A tryptophan set between two prolines, in a loop just ahead of a helix, was the most distinctive residue of this site on SoxY, a sulfur-oxidizing protein from Alphaproteobacteria. The binder was a nanobody, numbered here sequentially along its chain. Every structure and outcome below was computed from a model of the interface, and none was measured.

Target sequence: MSNPRLRRRALLTLLALPWPAAAAGLQEAIRDAVGEGAFTEAGITLALPATAENGGQVPLTVQVESPQTEALHVTAIHIFATRNPTPGVASFRLTPLLARAEVQTRIRLAEHQQVIAIAVMSDGTRRRAVAEARVSTGGCLA

Starting nanobody: QVQLQESGGGLVQPGGSLRLSCAASGTTFRLLLMGWYRQAPGKERELVASIDFDDETKYAESVEGRFTISRDNVKNTLYLQMNSLKPEDTAMYYCRDELIWSWGQGTQVTVSS

Co-folded model of the target and the binder:
Amino acid sequence: MSNPRLRRRALLTLLALPWPAAAAGLQEAIRDAVGEGAFTEAGITLALPATAENGGQVPLTVQVESPQTEALHVTAIHIFATRNPTPGVASFRLTPLLARAEVQTRIRLAEHQQVIAIAVMSDGTRRRAVAEARVSTGGCLA
Amino acid sequence: QVQLQESGGGLVQPGGSLRLSCAASGTTFRLLLMGWYRQAPGKERELVASIDFDDETKYAESVEGRFTISRDNVKNTLYLQMNSLKPEDTAMYYCRDELIWSWGQGTQVTVSS
Repeated sequence: MSNPRLRRRALLTLLALPWPAAAAGLQEAIRDAVGEGAFTEAGITLALPATAENGGQVPLTVQVESPQTEALHVTAIHIFATRNPTPGVASFRLTPLLARAEVQTRIRLAEHQQVIAIAVMSDGTRRRAVAEARVSTGGCLA
Repeated sequence: QVQLQESGGGLVQPGGSLRLSCAASGTTFRLLLMGWYRQAPGKERELVASIDFDDETKYAESVEGRFTISRDNVKNTLYLQMNSLKPEDTAMYYCRDELIWSWGQGTQVTVSS
């Protein structure tokens, strides 16, 4: 493993990580999507059923408190799952032209796990919500 | 903003025990991916213990068998139980939320005769 152009990722792969591979994958997915920095939990909600009968189609809603103006609006919402094979589940770009800063969708969840929603605001701030989801039948994942 | 507050540090004799706590203020979210770090005078900050969202833990070799990381998501509090303390464990101890890279303010642990 001597390719210097891939050294940071290859070095992280080659070194003993402080985390299991799944946790390290989640950290990288969040960093790639929104970068490092401060978060707040205020002004965002993540709703999904406590138990989903079909892990292949779990409904969820993310709502963000936002005026949706050019000065302050949601630019993106990212959804992550802590125990899916690919932690990044969905991403949405939003504009101030949307009347509501809200996403309703269905996602695949492989098993009982935590779901993380992160909203990026036009002023660069980030908001995080976390919810637990139980799945009666696991989602079929690639 | 999420703020982390450590407590439980102090002066203790070699062989003694301390339990550190890290509370996240203003919180409706769970502590998912957390670490305890320490920094001794003149040294770099080092990871001593970690816990992930599945309660899987890792420890630095220097503390394995003596320190135990745990979490209470009802109280939204992270713990570090430190047993068989040695003078080498003297440091400022910090907790960190590894998903948002947020640090606590630190609590001093001093192990001295």

The nanobody's CDR2 lay against that loop, P18, W19 and P20, while CDR3 met the adjoining helix and CDR1 reached toward the target's E41 and nearby strands. Each mutant was built on the reference, the best design so far, initially the starting nanobody.

## Mutant 1: W101F

The bottom line on W101F was much poorer predicted binding. In CDR3, the tryptophan had rested against the target's I30, R31, E36 and F39. Phenylalanine offered a smaller ring, but the mutant could not be placed reliably, so the cause remained uncertain.

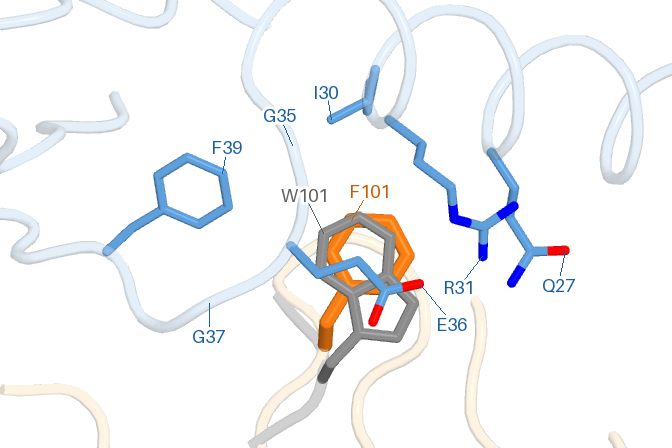
W101F near target Q27, I30, R31, E36 and F39, with the old side chain gray, the new one orange and the target blue. Each close-up shows one of several predicted models, with close polar atoms joined by dashes; the text follows the consensus of the predictions, so the two can differ.

## Mutant 2: T28N

Placed in the reference, T28N seemed unfavorable to predicted binding. This CDR1 threonine had hydrogen-bonded through its backbone to the target's E41. Asparagine could in principle do the same, so that contact did not explain the decline, and no dependable pose emerged.

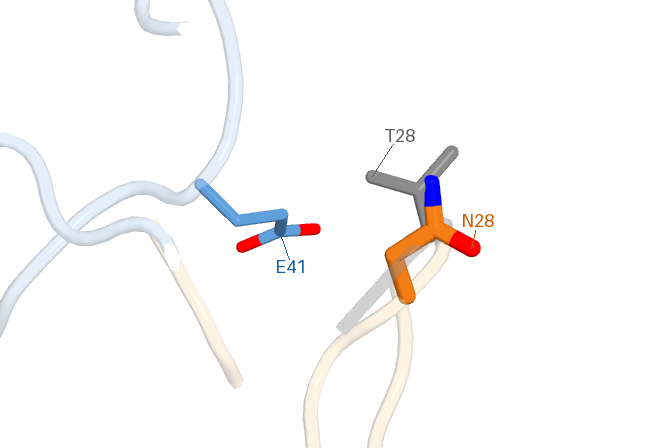
T28N beside target E41.

## Mutant 3: L32Y

Taken alone, the L32Y mutant was expected to bind far less tightly than the reference. The CDR1 leucine had lain on the target's strand residues Q114, I116 and V130. A long, hydroxyl-tipped ring may have fitted this largely nonpolar patch badly, although the mutant's position was unresolved.

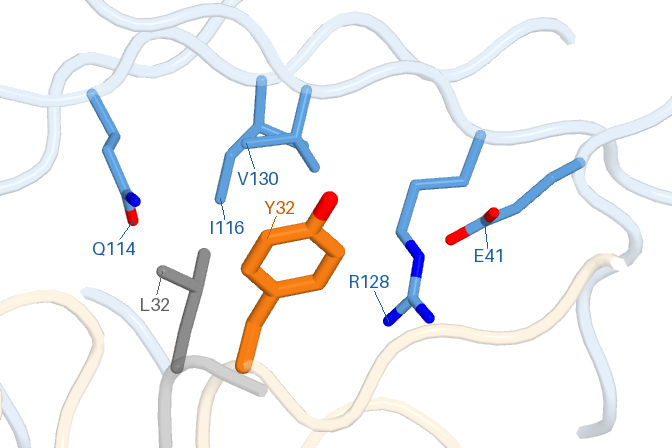
L32Y with target Q114, I116 and V130.

## Mutant 4: T28R and K58Y

For T28R with K58Y, the net result was essentially unchanged predicted binding. In CDR1, R28 only grazed the target's E41, where threonine had made a backbone hydrogen bond. In CDR2, Y58 kept lysine's contact with target P18 but not with W19. The binder's R30 gained contacts with target R128 and V130, while its V2 left E41. Gains and losses may have cancelled, and the reference stayed.

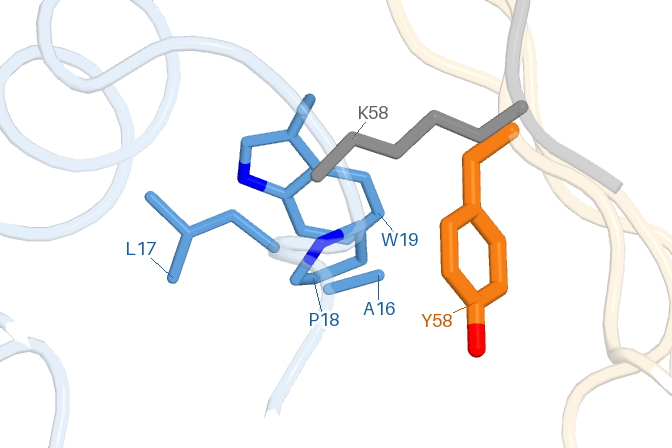
K58Y with target L17, P18 and W19.

## Mutant 5: L33F

In the model, L33F appeared detrimental to binding. This CDR1 leucine had fitted against the target's W19, A23 and Q27, where loop met helix. A rigid ring may have been too bulky there, though no trustworthy pose was available to show it.

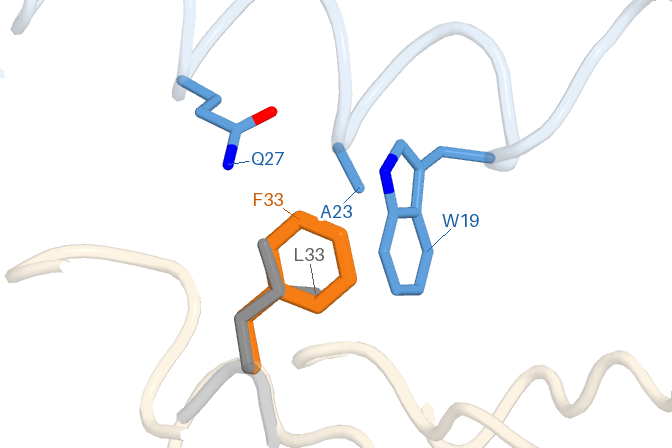
L33F among target W19, A23 and Q27.

## Mutant 6: K58Y

On its own, K58Y was predicted to bind more tightly than the reference. Lysine had touched the target's P18 and W19, and tyrosine touched only P18. Aromatic rings pack well against proline, so a better contact plausibly outweighed a broader one. The comparison also suggested that T28R had offset this benefit in mutant 4. K58Y was carried forward.

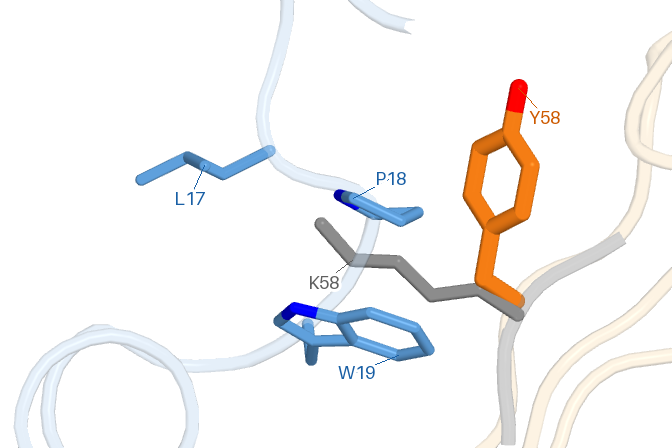
K58Y against target P18 and W19.

## Mutant 7: L99I

The verdict on L99I was weaker computed binding. The CDR3 leucine had nestled against L26, Q27 and I30 on the target's helix. The mutant's placement was uncertain, but since isoleucine is equally large and hydrophobic, its branching nearer the backbone was a likely cause.

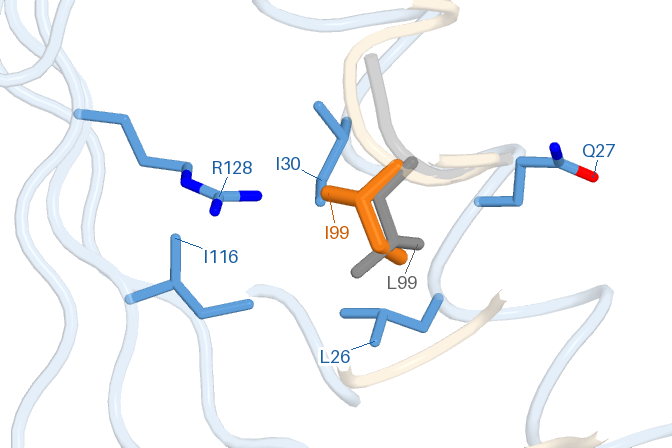
L99I facing target L26, Q27 and I30.

## Mutant 8: D54T

Introduced into the reference, D54T looked highly unfavorable to predicted binding. The CDR2 aspartate had formed a salt bridge with the target's R83. Neutral threonine could not supply that charge, which probably explained why the complex no longer settled into a clear arrangement.

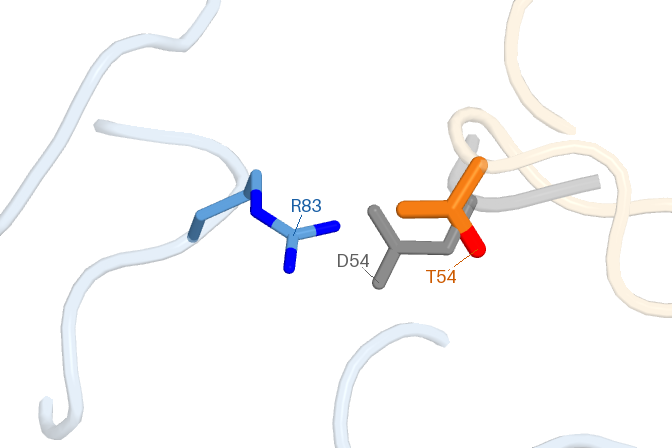
D54T opposite target R83.

## Mutant 9: T27V

By itself, T27V was expected to loosen binding. The CDR1 threonine had both hydrogen-bonded to and leaned on the target's E41, whereas valine hardly reached it. The two side chains are nearly the same shape, which pointed to the hydroxyl as the useful feature.

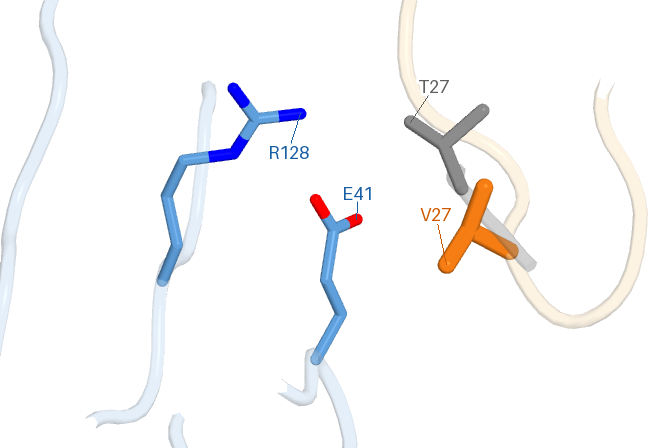
T27V near target E41 and R128.

## Mutant 10: L33Y

The outcome for L33Y was far poorer predicted binding. In this reference, the leucine had touched the target's W19 and Q27. As with phenylalanine, no convincing pose was found. Both results suggested a space ill suited to a ring, with tyrosine's hydroxyl perhaps adding a further penalty.

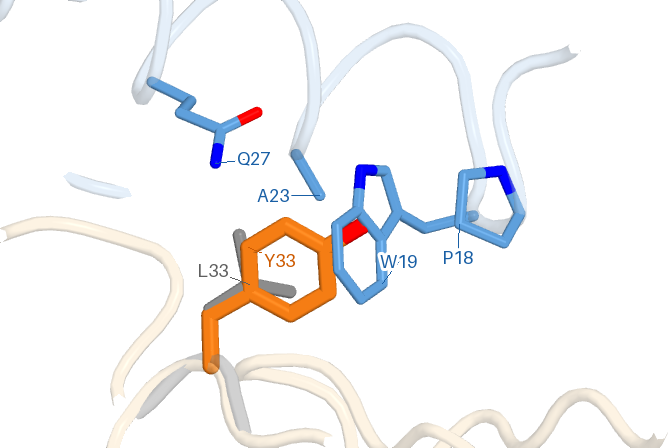
L33Y, laid onto the earlier design's pose, with target W19, A23 and Q27.

## Mutant 11: F53I

It seemed that F53I was very damaging to modelled binding. The CDR2 phenylalanine had spanned A23 and L26 on the target's helix and T82 in a neighboring loop. The shorter isoleucine probably could not bridge them, though its placement was too doubtful to confirm this.

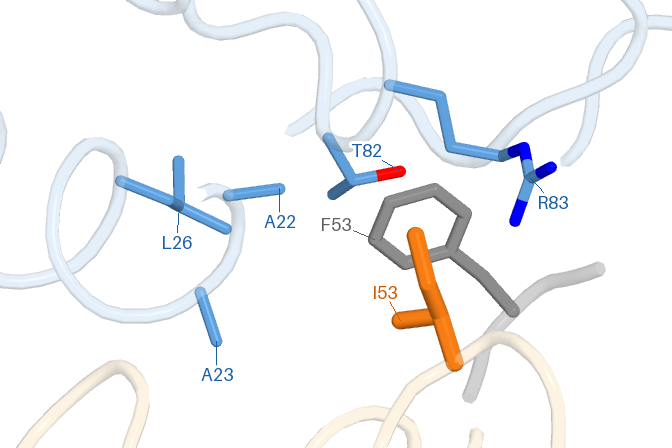
F53I with target A23, L26 and T82.

## Mutant 12: W101F

As a single change to a reference now carrying Y58, W101F was predicted to tighten binding. Phenylalanine retained tryptophan's contacts with the target's Q27, R31 and E36 but gave up I30. In CDR1, F29 gained target F39 and T40, and R30 made a backbone hydrogen bond to E41, while binder L32, D52 and E56 each lost a contact.

The smaller ring may have let the nanobody reseat slightly. Yet the same mutation had fared very poorly in the starting design, and the contacts did not explain why a change at position 58 should reverse that. W101F was kept.

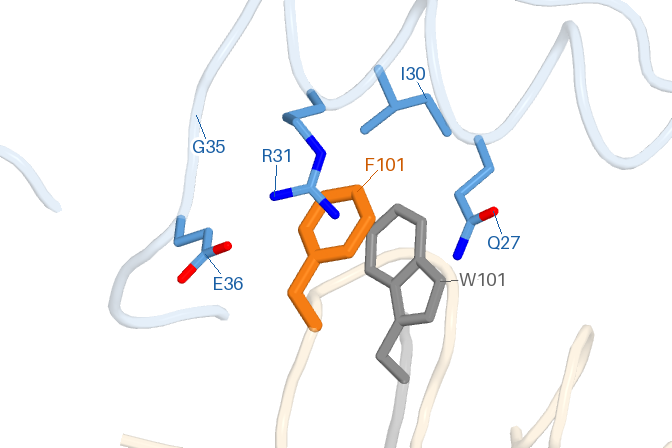
W101F beside target Q27, I30, R31 and E36.

## Mutant 13: T28K and R30W

Together, T28K and R30W came down to poorer predicted binding. T28 had only brushed the target's E41, and lysine found no lasting partner. R30 had made a salt bridge with E41 and hydrogen bonds involving E41, R128 and V130, whereas tryptophan merely skimmed R128. The binder's F29 also left target F39 and T40. Losing the arginine's polar network was a plausible cause, but the two mutations were not separated.

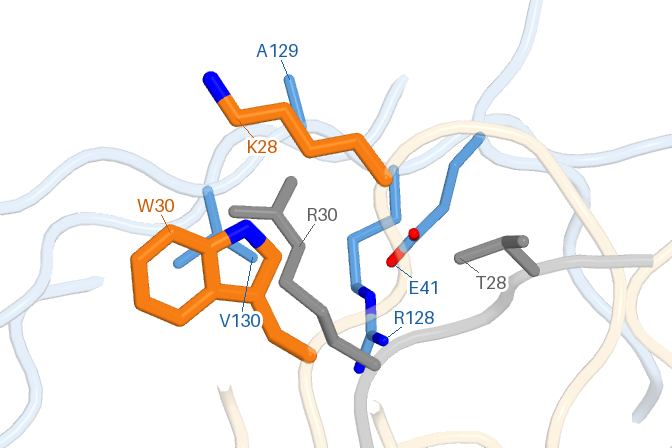
T28K and R30W near target E41, R128 and V130.

## Mutant 14: T28R and F53W

Placed in the reference, T28R with F53W appeared favorable to predicted binding. R28 turned a marginal contact into hydrogen bonds with the target's E41, involving the backbone of each. W53 kept target A23, L26 and T82, added A22, and hydrogen-bonded to the backbone of T82, as suits a larger ring bearing an NH donor.

The binder's T27 also regained its bond to E41, and F29 moved from target F39, T40 and R128 to A129 and V130. Neither mutation could be credited alone, and both were carried forward.

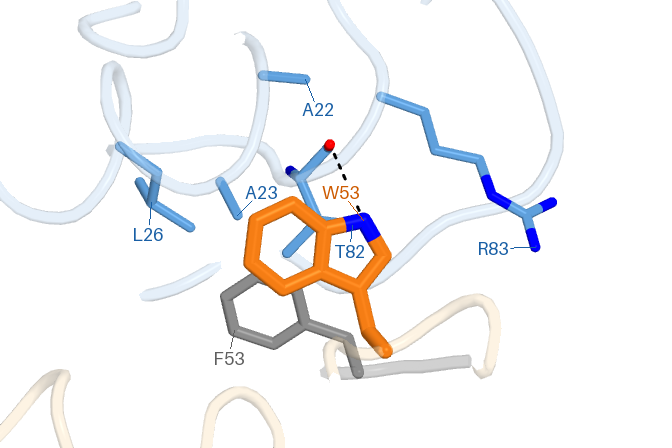
F53W with target A22, A23, L26 and T82.

## Mutant 15: L32I

Taken alone, the L32I mutant was expected to bind less tightly than the reference. Isoleucine kept the target's I116 but exchanged Q114 for V130. The binder's R28 lost its bond to the E41 backbone, although V2 regained E41 and D97 formed a salt bridge with target R128. Together with L32Y, this suggested that the patch preferred leucine's particular shape.

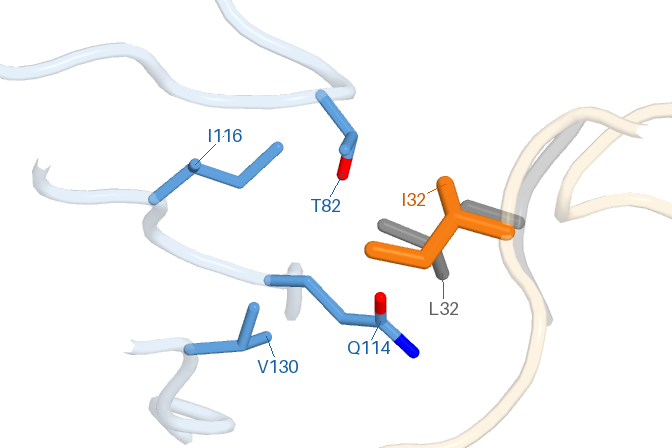
L32I against target Q114, I116 and V130.

## Mutant 16: F29Y

The bottom line on F29Y was reduced predicted binding. The CDR1 phenylalanine had covered the target's E41, A129 and V130. Tyrosine stayed on E41 and added a backbone hydrogen bond, but left the other two, while binder T27 and R28 each lost a bond to E41. The hydroxyl may have displaced the ring from its nonpolar seat, shifting the loop.

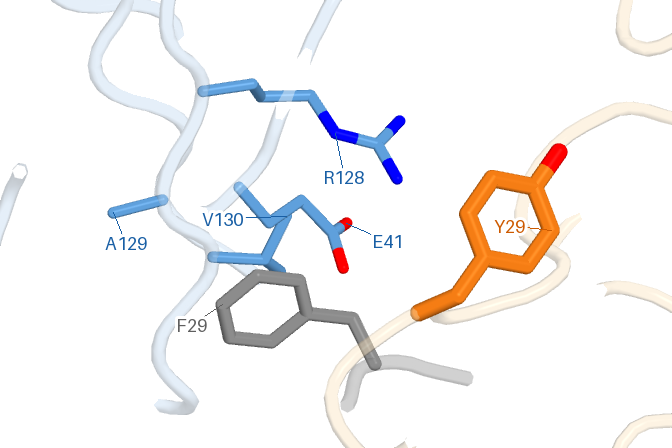
F29Y with target E41, A129 and V130.

## The resulting design

Mutant 14 was the best overall, carrying T28R, F53W, K58Y and W101F. Its interface was modelled with confidence, and its predicted binding far exceeded that of the starting nanobody.

Final nanobody: QVQLQESGGGLVQPGGSLRLSCAASGTRFRLLLMGWYRQAPGKERELVASIDWDDETYYAESVEGRFTISRDNVKNTLYLQMNSLKPEDTAMYYCRDELIFSWGQGTQVTVSS

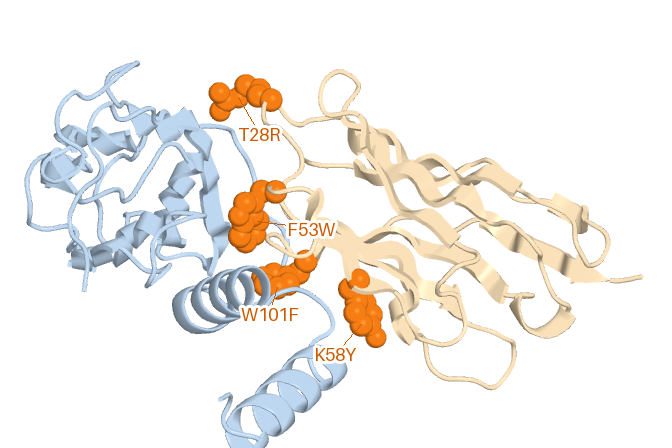
The final complex, with the target pale blue, the binder pale orange and the side chains that differ from the start as orange spheres.

## What the target asked of a binder

The predictions favored aromatic side chains at binder position 58, against target P18, and at 53, between the helix and T82. They favored leucine at 32 on the strands, at 33 beside W19 and at 99 on the helix, and phenylalanine at 29 over A129 and V130. The preferred polar partners were aspartate at 54 for R83 and a hydroxyl at 27 for E41. Two choices depended on context: arginine at 28 featured in a gain only alongside W53, and phenylalanine at 101 helped only once Y58 was present.

The predictions argued against rings at 32 or 33, isoleucine at 32, 53 or 99, asparagine at 28, tyrosine at 29, the pairing of K28 with W30, and removing the charge at 54 or the hydroxyl at 27.